The target is a helix-hairpin-helix domain-containing protein from Brachymonas.

Target sequence: MSPALGPSVFPDAERERLLALKGVGPAVLLRLEQTGHAPLAALVGADPVEIVAEIADLMRSSCWKNNPHAIRAIGSAIDLANLQHEEGQA

Starting nanobody, numbered sequentially along the chain: QVQLAESGGGLVQAGGSLRLSCAASGRDVEWRRMGWFRQAPGKERDFVAGINVRDGSTYYADSVKGRFTITRDNYKNTLYLQMDSLKPEDTAVYYCKGSYKRYLTGSRSFVWGQGTLVTVSS

A model of the two together, with the target as the first chain:
């Protein structure tokens, strides 16, 4: 048995900022963590359609695939990540 | 089928350097985003560095910026992490992750490697 791989997680400060985004609740954060899209630095420059597809694949469900609400929510998380990255550059 | 295999870990003294490799296998896939994560005992897995395969843009955690360099060899299908100015706090198991798209179906997925241990002694 290979050692268990823990998921990457969002730090509490990032979770707080993410949960303030419309459509971004605990379920969205969990799926981002499970697919290796945490912390916010891991989301910089990502494509929301691609991430939604990875989540749909993880869940073996088409509920997320091409869902405009999911795409918008993930897009908001990516926008936050890009903003945080730009602030760190300044 | 689609797999990532890390190598290059080992014991190194503080201030030293090490280069990790991540060999990607899977002939019918297009790699999209790839990156390195690390996990120290008793801690959550941390992001280290990432690369967008298509445009080459790179992203780094603040704790490694300026010391670590992520690169990729498209012909060998291998991801690298050059680690310079190593510190004892860099001690961890290092994992690579790859997101990919299957050419035939267009389906997208991801995979983790099994990890390679890096120990930095003071």

All structures and binding outcomes here are computed predictions, and none has been measured.

The first design carries R32H in the binder's CDR1 and is predicted to bind about as well as the start. R32 lies against the target's E50 and forms a salt bridge with it, whereas the shorter, mostly neutral histidine only grazes that glutamate. This salt bridge therefore seems to contribute little. The starting nanobody remains the parent sequence, the best design so far and the one that receives the next change.

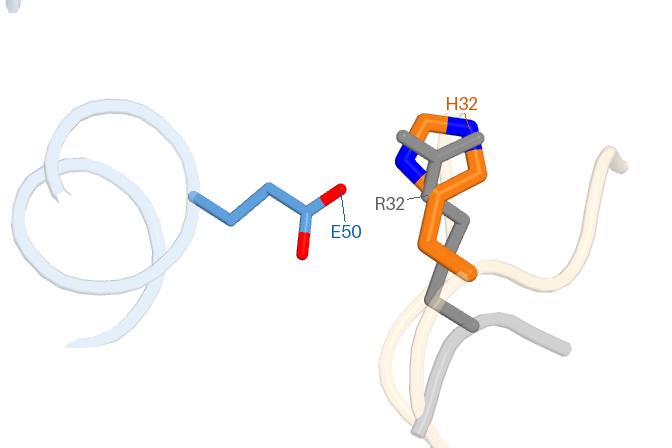
R32H beside target E50, with the old side chain in gray, the new one in orange and the target residue in blue. Dashes in these pictures mark polar contacts in a single prediction; the discussion ignores those that don't recur across predictions.

With K97R in CDR3, the nanobody is predicted to bind more tightly. Both lysine and arginine donate a hydrogen bond to the backbone of target T35 and form a salt bridge with target E54. Nearby, the binder's S99 loses its hydrogen bond to E54, so the contacts alone do not explain the gain. Arginine's broad, flat charged group may simply span the two partners with better geometry. K97R is carried forward.

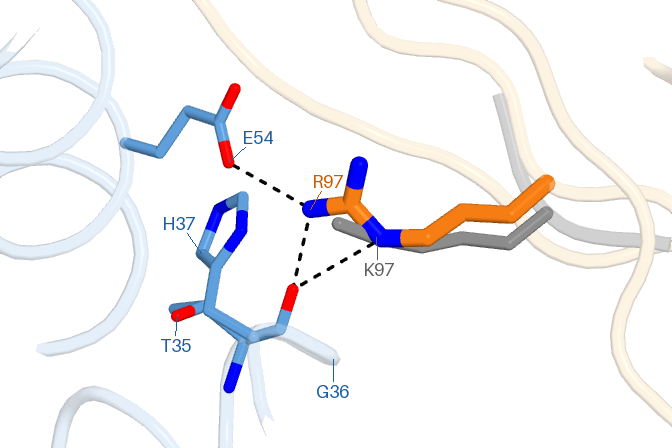
K97R with target residues T35, G36, H37 and E54.

Y59N/F110D, which alters CDR2 and CDR3 together, is predicted to bind far worse than the parent sequence. Beforehand, the binder's Y59 rests on target V44, and its F110 covers target T35 and E54. The variant cannot be placed reliably on the target. Two aromatic surfaces are gone, and an aspartate near E54 could be repelled, but the effects of the two changes cannot be separated. Neither is kept.

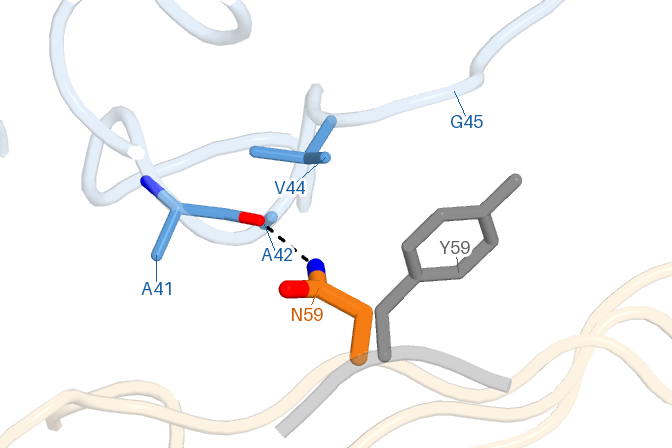
The Y59N change with target residues A41, A42, V44 and G45.

The next design, R97L/F110L, is predicted to bind much more weakly and is set aside. No dependable model of the complex emerges. Leucine at binder position 97 can offer neither the hydrogen bond to the target's T35 backbone nor the salt bridge to E54. At 110 it stays hydrophobic but lacks the flat ring that lies over those same target residues. Either loss could be responsible.

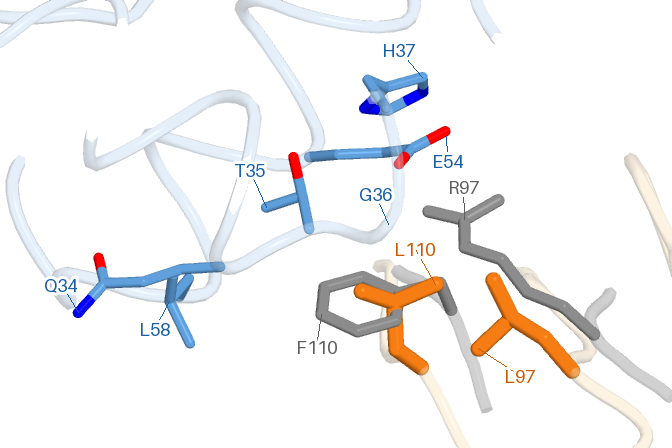
R97L/F110L among target residues Q34, T35, G36, H37, E54 and L58.

R108H, in CDR3, gives a design that is predicted to bind better. The arginine leans on E50 and A53 of a target helix and forms a salt bridge with E50. Histidine keeps the contact with both residues and gives up the salt bridge. This suggests that fit against the helix matters more here than charge, and a compact ring may have less flexibility to lose on binding. R108H joins K97R in the parent sequence.

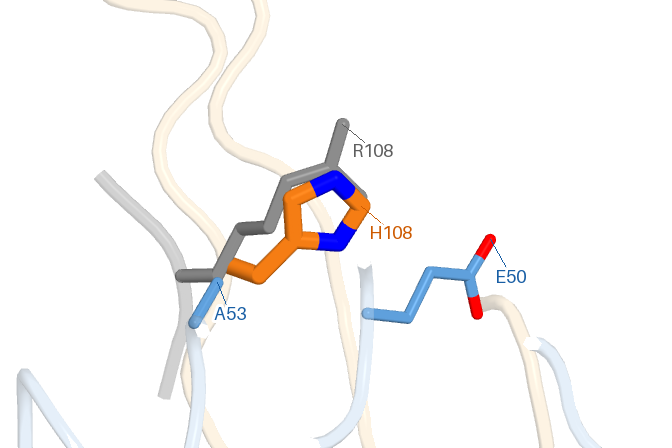
R108H next to target E50 and A53.

Made on its own, R97L is predicted to bind far worse. In the current parent sequence, R97 hydrogen bonds to the target's T35 backbone and to H37, and pairs with E54. Leucine has no polar group for any of these, and the variant finds no convincing binding position. This single change points to the polar network at 97 as an anchor of the modelled interface. R97 stays.

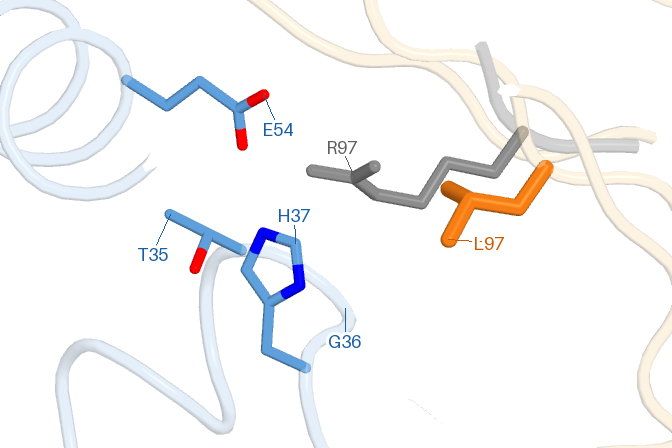
R97L with target residues T35, G36, H37 and E54.

When Y59H/R97N is introduced, the design is predicted to bind much more weakly. Its placement on the target is uncertain. Asparagine can form hydrogen bonds, but it is uncharged and probably too short to link target T35, H37 and E54 as arginine does. Histidine at binder position 59 may also cover target V44 less well than tyrosine, although its share of the loss is unknown. The parent sequence is unchanged.

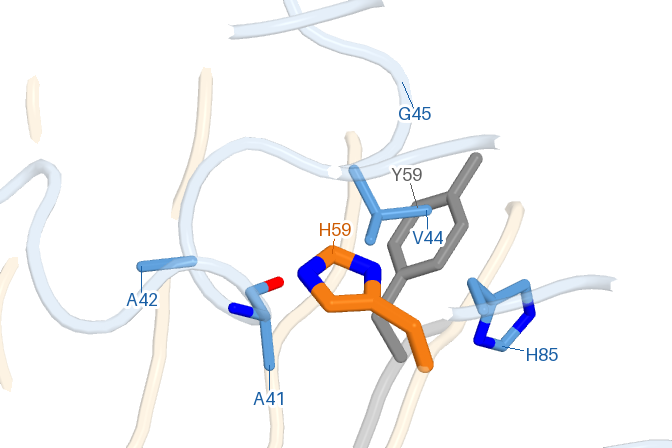
The Y59H change with target residues A41, A42, V44, G45 and H85.

Two CDR2 changes, N52D/Y59F, yield a design predicted to bind far worse. In the parent sequence, N52 only brushes target G45, while Y59 sits against target V44. Both changes nearly preserve shape, yet no trustworthy bound arrangement results, and the old contacts do not explain so large a drop. A new negative charge facing an acidic target could be costly, as could the missing tyrosine hydroxyl. Both changes are discarded.

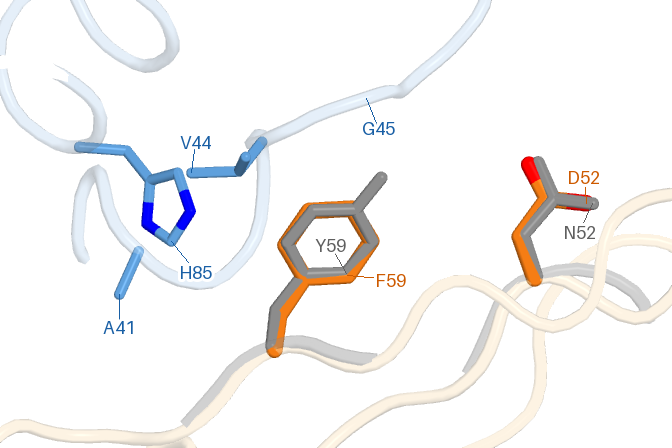
N52D/Y59F laid onto the earlier design's pose, with target residues A41, V44, G45 and H85.

F110H is predicted to bind much more weakly than the parent sequence. Phenylalanine contacts target T35, E54 and L58. Histidine still touches T35 and E54 and adds hydrogen bonds to the T35 backbone and to E54, but it no longer reaches L58. Elsewhere, binder R97 gains contact with target G36, and binder H108 with target E54. Against that, binder R33 loses its hydrogen bonds to the target backbone at V44 and G45, and binder F37 parts from G36.

New hydrogen bonds need not be a net gain, since polar groups must shed water to form them. Here they apparently fail to repay the lost hydrophobic contact and the disturbance at R33, and F110 is retained.

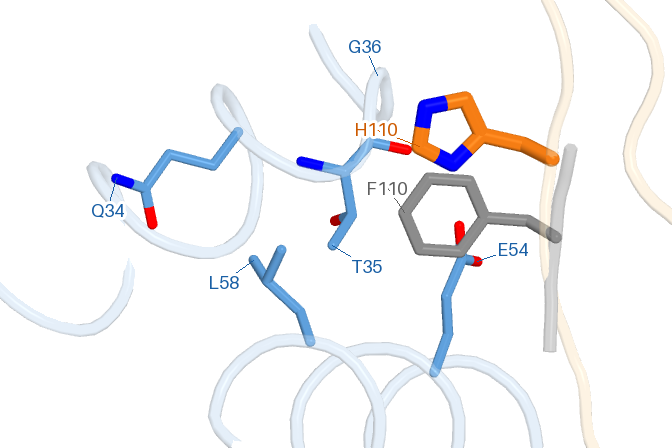
F110H among target residues Q34, T35, G36, E54 and L58.

The design carrying Y59M is predicted to bind worse. Tyrosine contacts target V44, while the flexible methionine reaches A41 and H85 as well. However, the binder's R33 again loses its hydrogen bonds to the target's V44 and G45 backbone, and framework residue R45 loses contact with target P7. The wider local contact seems to come at the expense of how the rest of the nanobody sits, and the change is dropped.

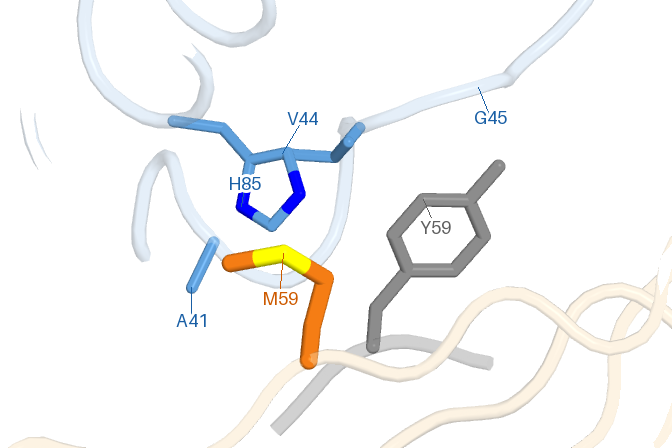
Y59M with target residues A41, V44, G45 and H85.

After the CDR1 change R33N, the nanobody is predicted to bind far more weakly. R33 donates hydrogen bonds to the backbone of target A42, V44 and G45 and lies against A46, where a helix gives way to a loop. Backbone carbonyls exposed at the end of a helix are natural partners for arginine. Asparagine probably lacks the reach and the donors to engage them together, and the variant has no well-defined bound position. The parent sequence keeps R33.

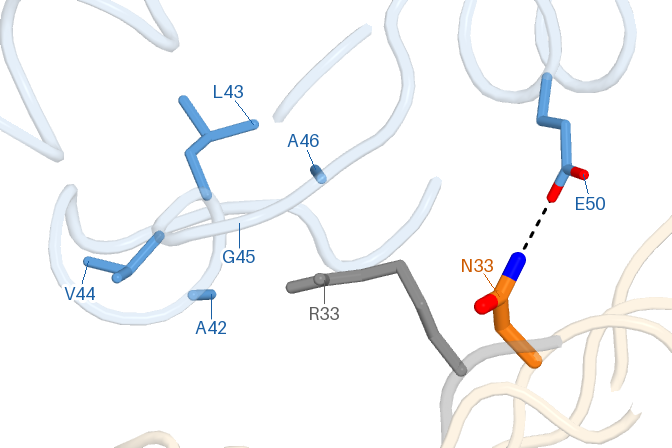
R33N with target residues A42, L43, V44, G45, A46 and E50.

R33Y/H108M is predicted to bind much worse, and its complex is too uncertain to read contacts from. A single tyrosine hydroxyl is unlikely to replace arginine's hold on the target's A42, V44 and G45 backbone. Methionine also removes the histidine ring from target E50 and A53. The R33N result casts suspicion on position 33, but this pair cannot show what H108M does alone. Neither change goes forward.

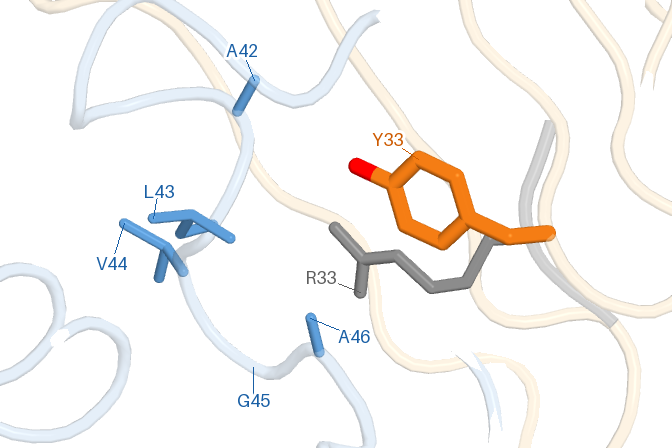
The R33Y change with target residues A42, L43, V44, G45 and A46.

The Y59F/F110L design is predicted to bind far more weakly, and it settles into no reliable position on the target. Binder position 59, which rests on target V44, keeps its ring but loses its hydroxyl. Position 110 loses the ring that covers target T35, E54 and L58. Both changes appear in earlier pairs that fare poorly, but never alone, so the cause remains open. Both are left behind.

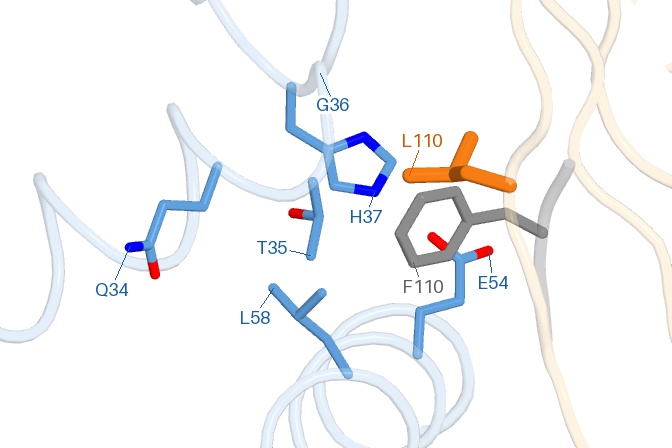
The F110L change with target residues Q34, T35, G36, H37, E54 and L58.

With R32Y/S107A, the design is predicted to bind more tightly. Binder position 32 trades its salt bridge to target E50 for a ring that lies against E50 and a hydrogen bond to target E54. The binder's R54 now pairs with E50, and its S99 regains a hydrogen bond to E54, although R33 loses its bond to the target's G45 backbone. Binder position 107 makes no lasting target contact as either serine or alanine.

The contacts suggest that tyrosine reaches E54 where the earlier histidine does not, while another arginine takes over the charge pairing. Still, neither change is tested alone, and S107A might act through the shape of CDR3. Both enter the parent sequence.

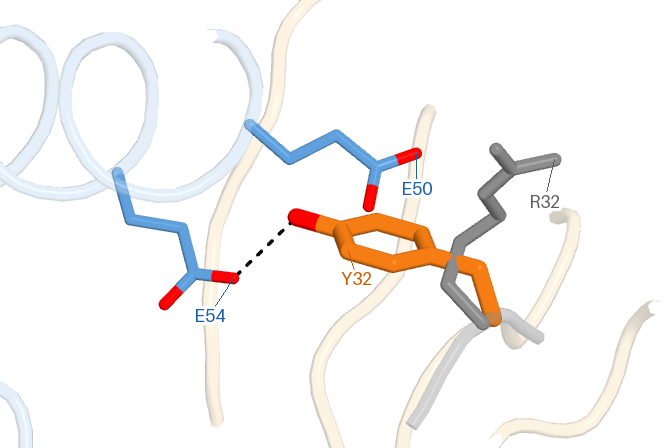
The R32Y change beside target E50 and E54.

By itself, R33Y gives a design predicted to bind far worse. In the parent sequence, arginine hydrogen bonds to the backbone of target A42 and V44 and touches A46. With tyrosine, no credible complex emerges. Since both a small polar side chain and a large aromatic one fall short here, arginine's charged cluster of donors is probably what matters. R33 is kept.

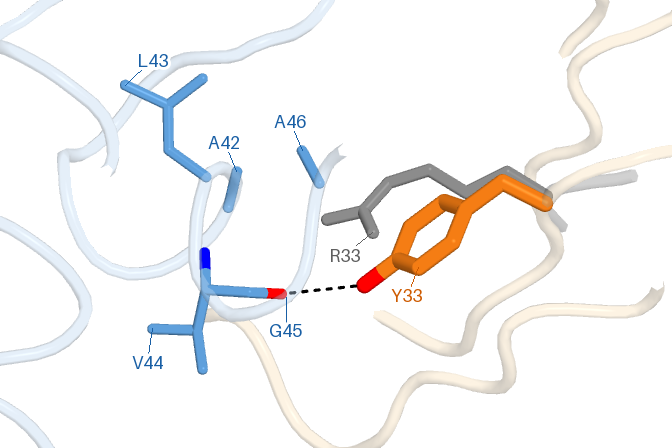
R33Y with target residues A42, L43, V44, G45 and A46.

K101R, in CDR3, leaves predicted binding essentially unchanged. Neither side chain makes a persistent contact with the target, which likely explains the indifference. The binder's R45 loses contact with target S8, at no evident cost. The parent sequence retains K101.

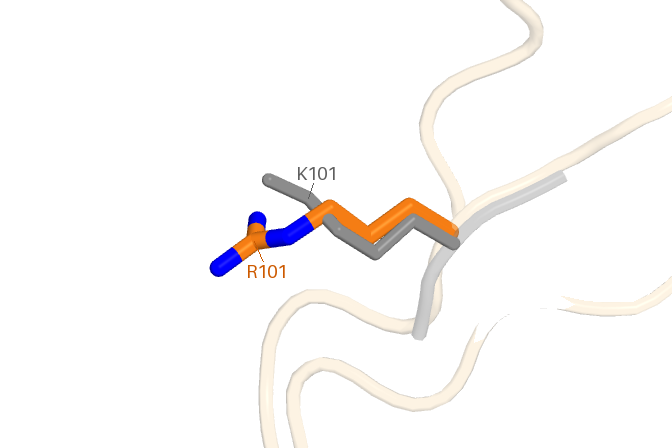
K101R, with no target residue close enough to be drawn.

Combining R97K/S99D produces a design predicted to bind much more weakly. Lysine keeps the hydrogen bond to the target's T35 backbone and the contact with G36, but loses the bond to H37 and the salt bridge to E54. At binder position 99, a hydrogen bond to E54 gives way to a negative charge pressed against that glutamate. Binder R45, S109 and F110 also part from target S8, D57 and L58, respectively. Lysine pairs with E54 in the starting nanobody, so repulsion from aspartate plausibly compounds the cost of undoing K97R, though S99D is not tested alone. Neither change is adopted.

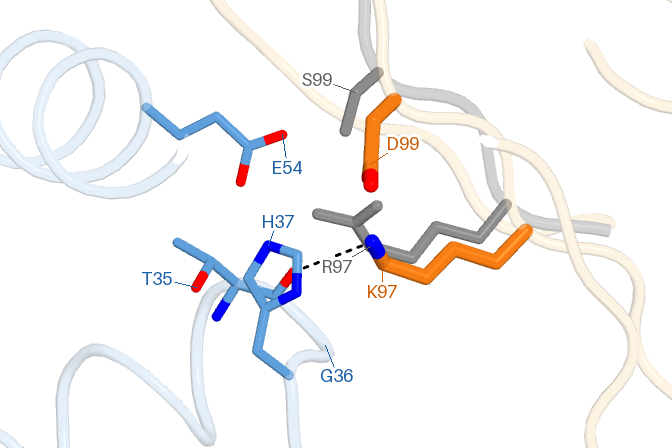
R97K/S99D with target residues T35, G36, H37 and E54.

The best design overall carries R32Y/K97R/S107A/R108H. It is predicted to bind far more tightly than the starting nanobody, and its interface is modelled with confidence.

Final sequence: QVQLAESGGGLVQAGGSLRLSCAASGRDVEWYRMGWFRQAPGKERDFVAGINVRDGSTYYADSVKGRFTITRDNYKNTLYLQMDSLKPEDTAVYYCRGSYKRYLTGAHSFVWGQGTLVTVSS

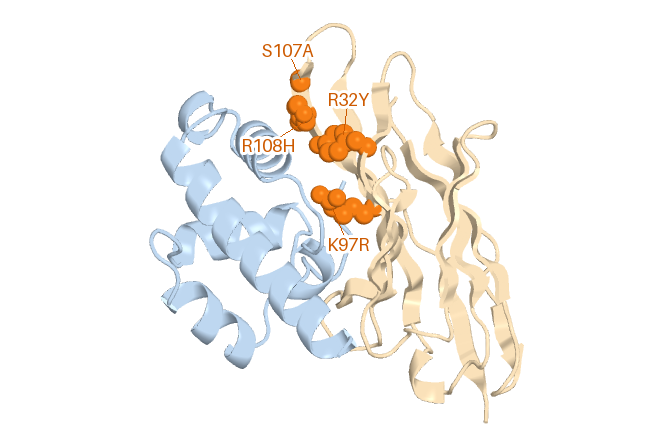
The whole final complex, with the target in pale blue, the binder in pale orange and the side chains that differ from the start as orange spheres.

Against this target, the predictions favor a binder anchored by two arginines. R33 holds the target backbone at A42 and V44, and R97 links target T35, H37 and E54. They also favor phenylalanine at 110, over target T35 and L58, and tyrosine at 59, over target A42 and V44. The binder's framework residues F37, E44, R45, F47 and W112 add contacts whose importance is untested.

Along the target's acidic helix, the preferred design mixes rings with hydrogen bond donors. Binder Y32 and H108 lie against target E50, binder Y32 and S99 bond to target E54, and binder S109 bonds to target D57, while binder R54 supplies the salt bridge to E50. Arginine is not needed at 32 or 108. The predictions argue against replacing either anchoring arginine, putting a polar side chain at 110, bringing a negative charge close to target E54, or accepting extra local contacts at the expense of the surrounding interface.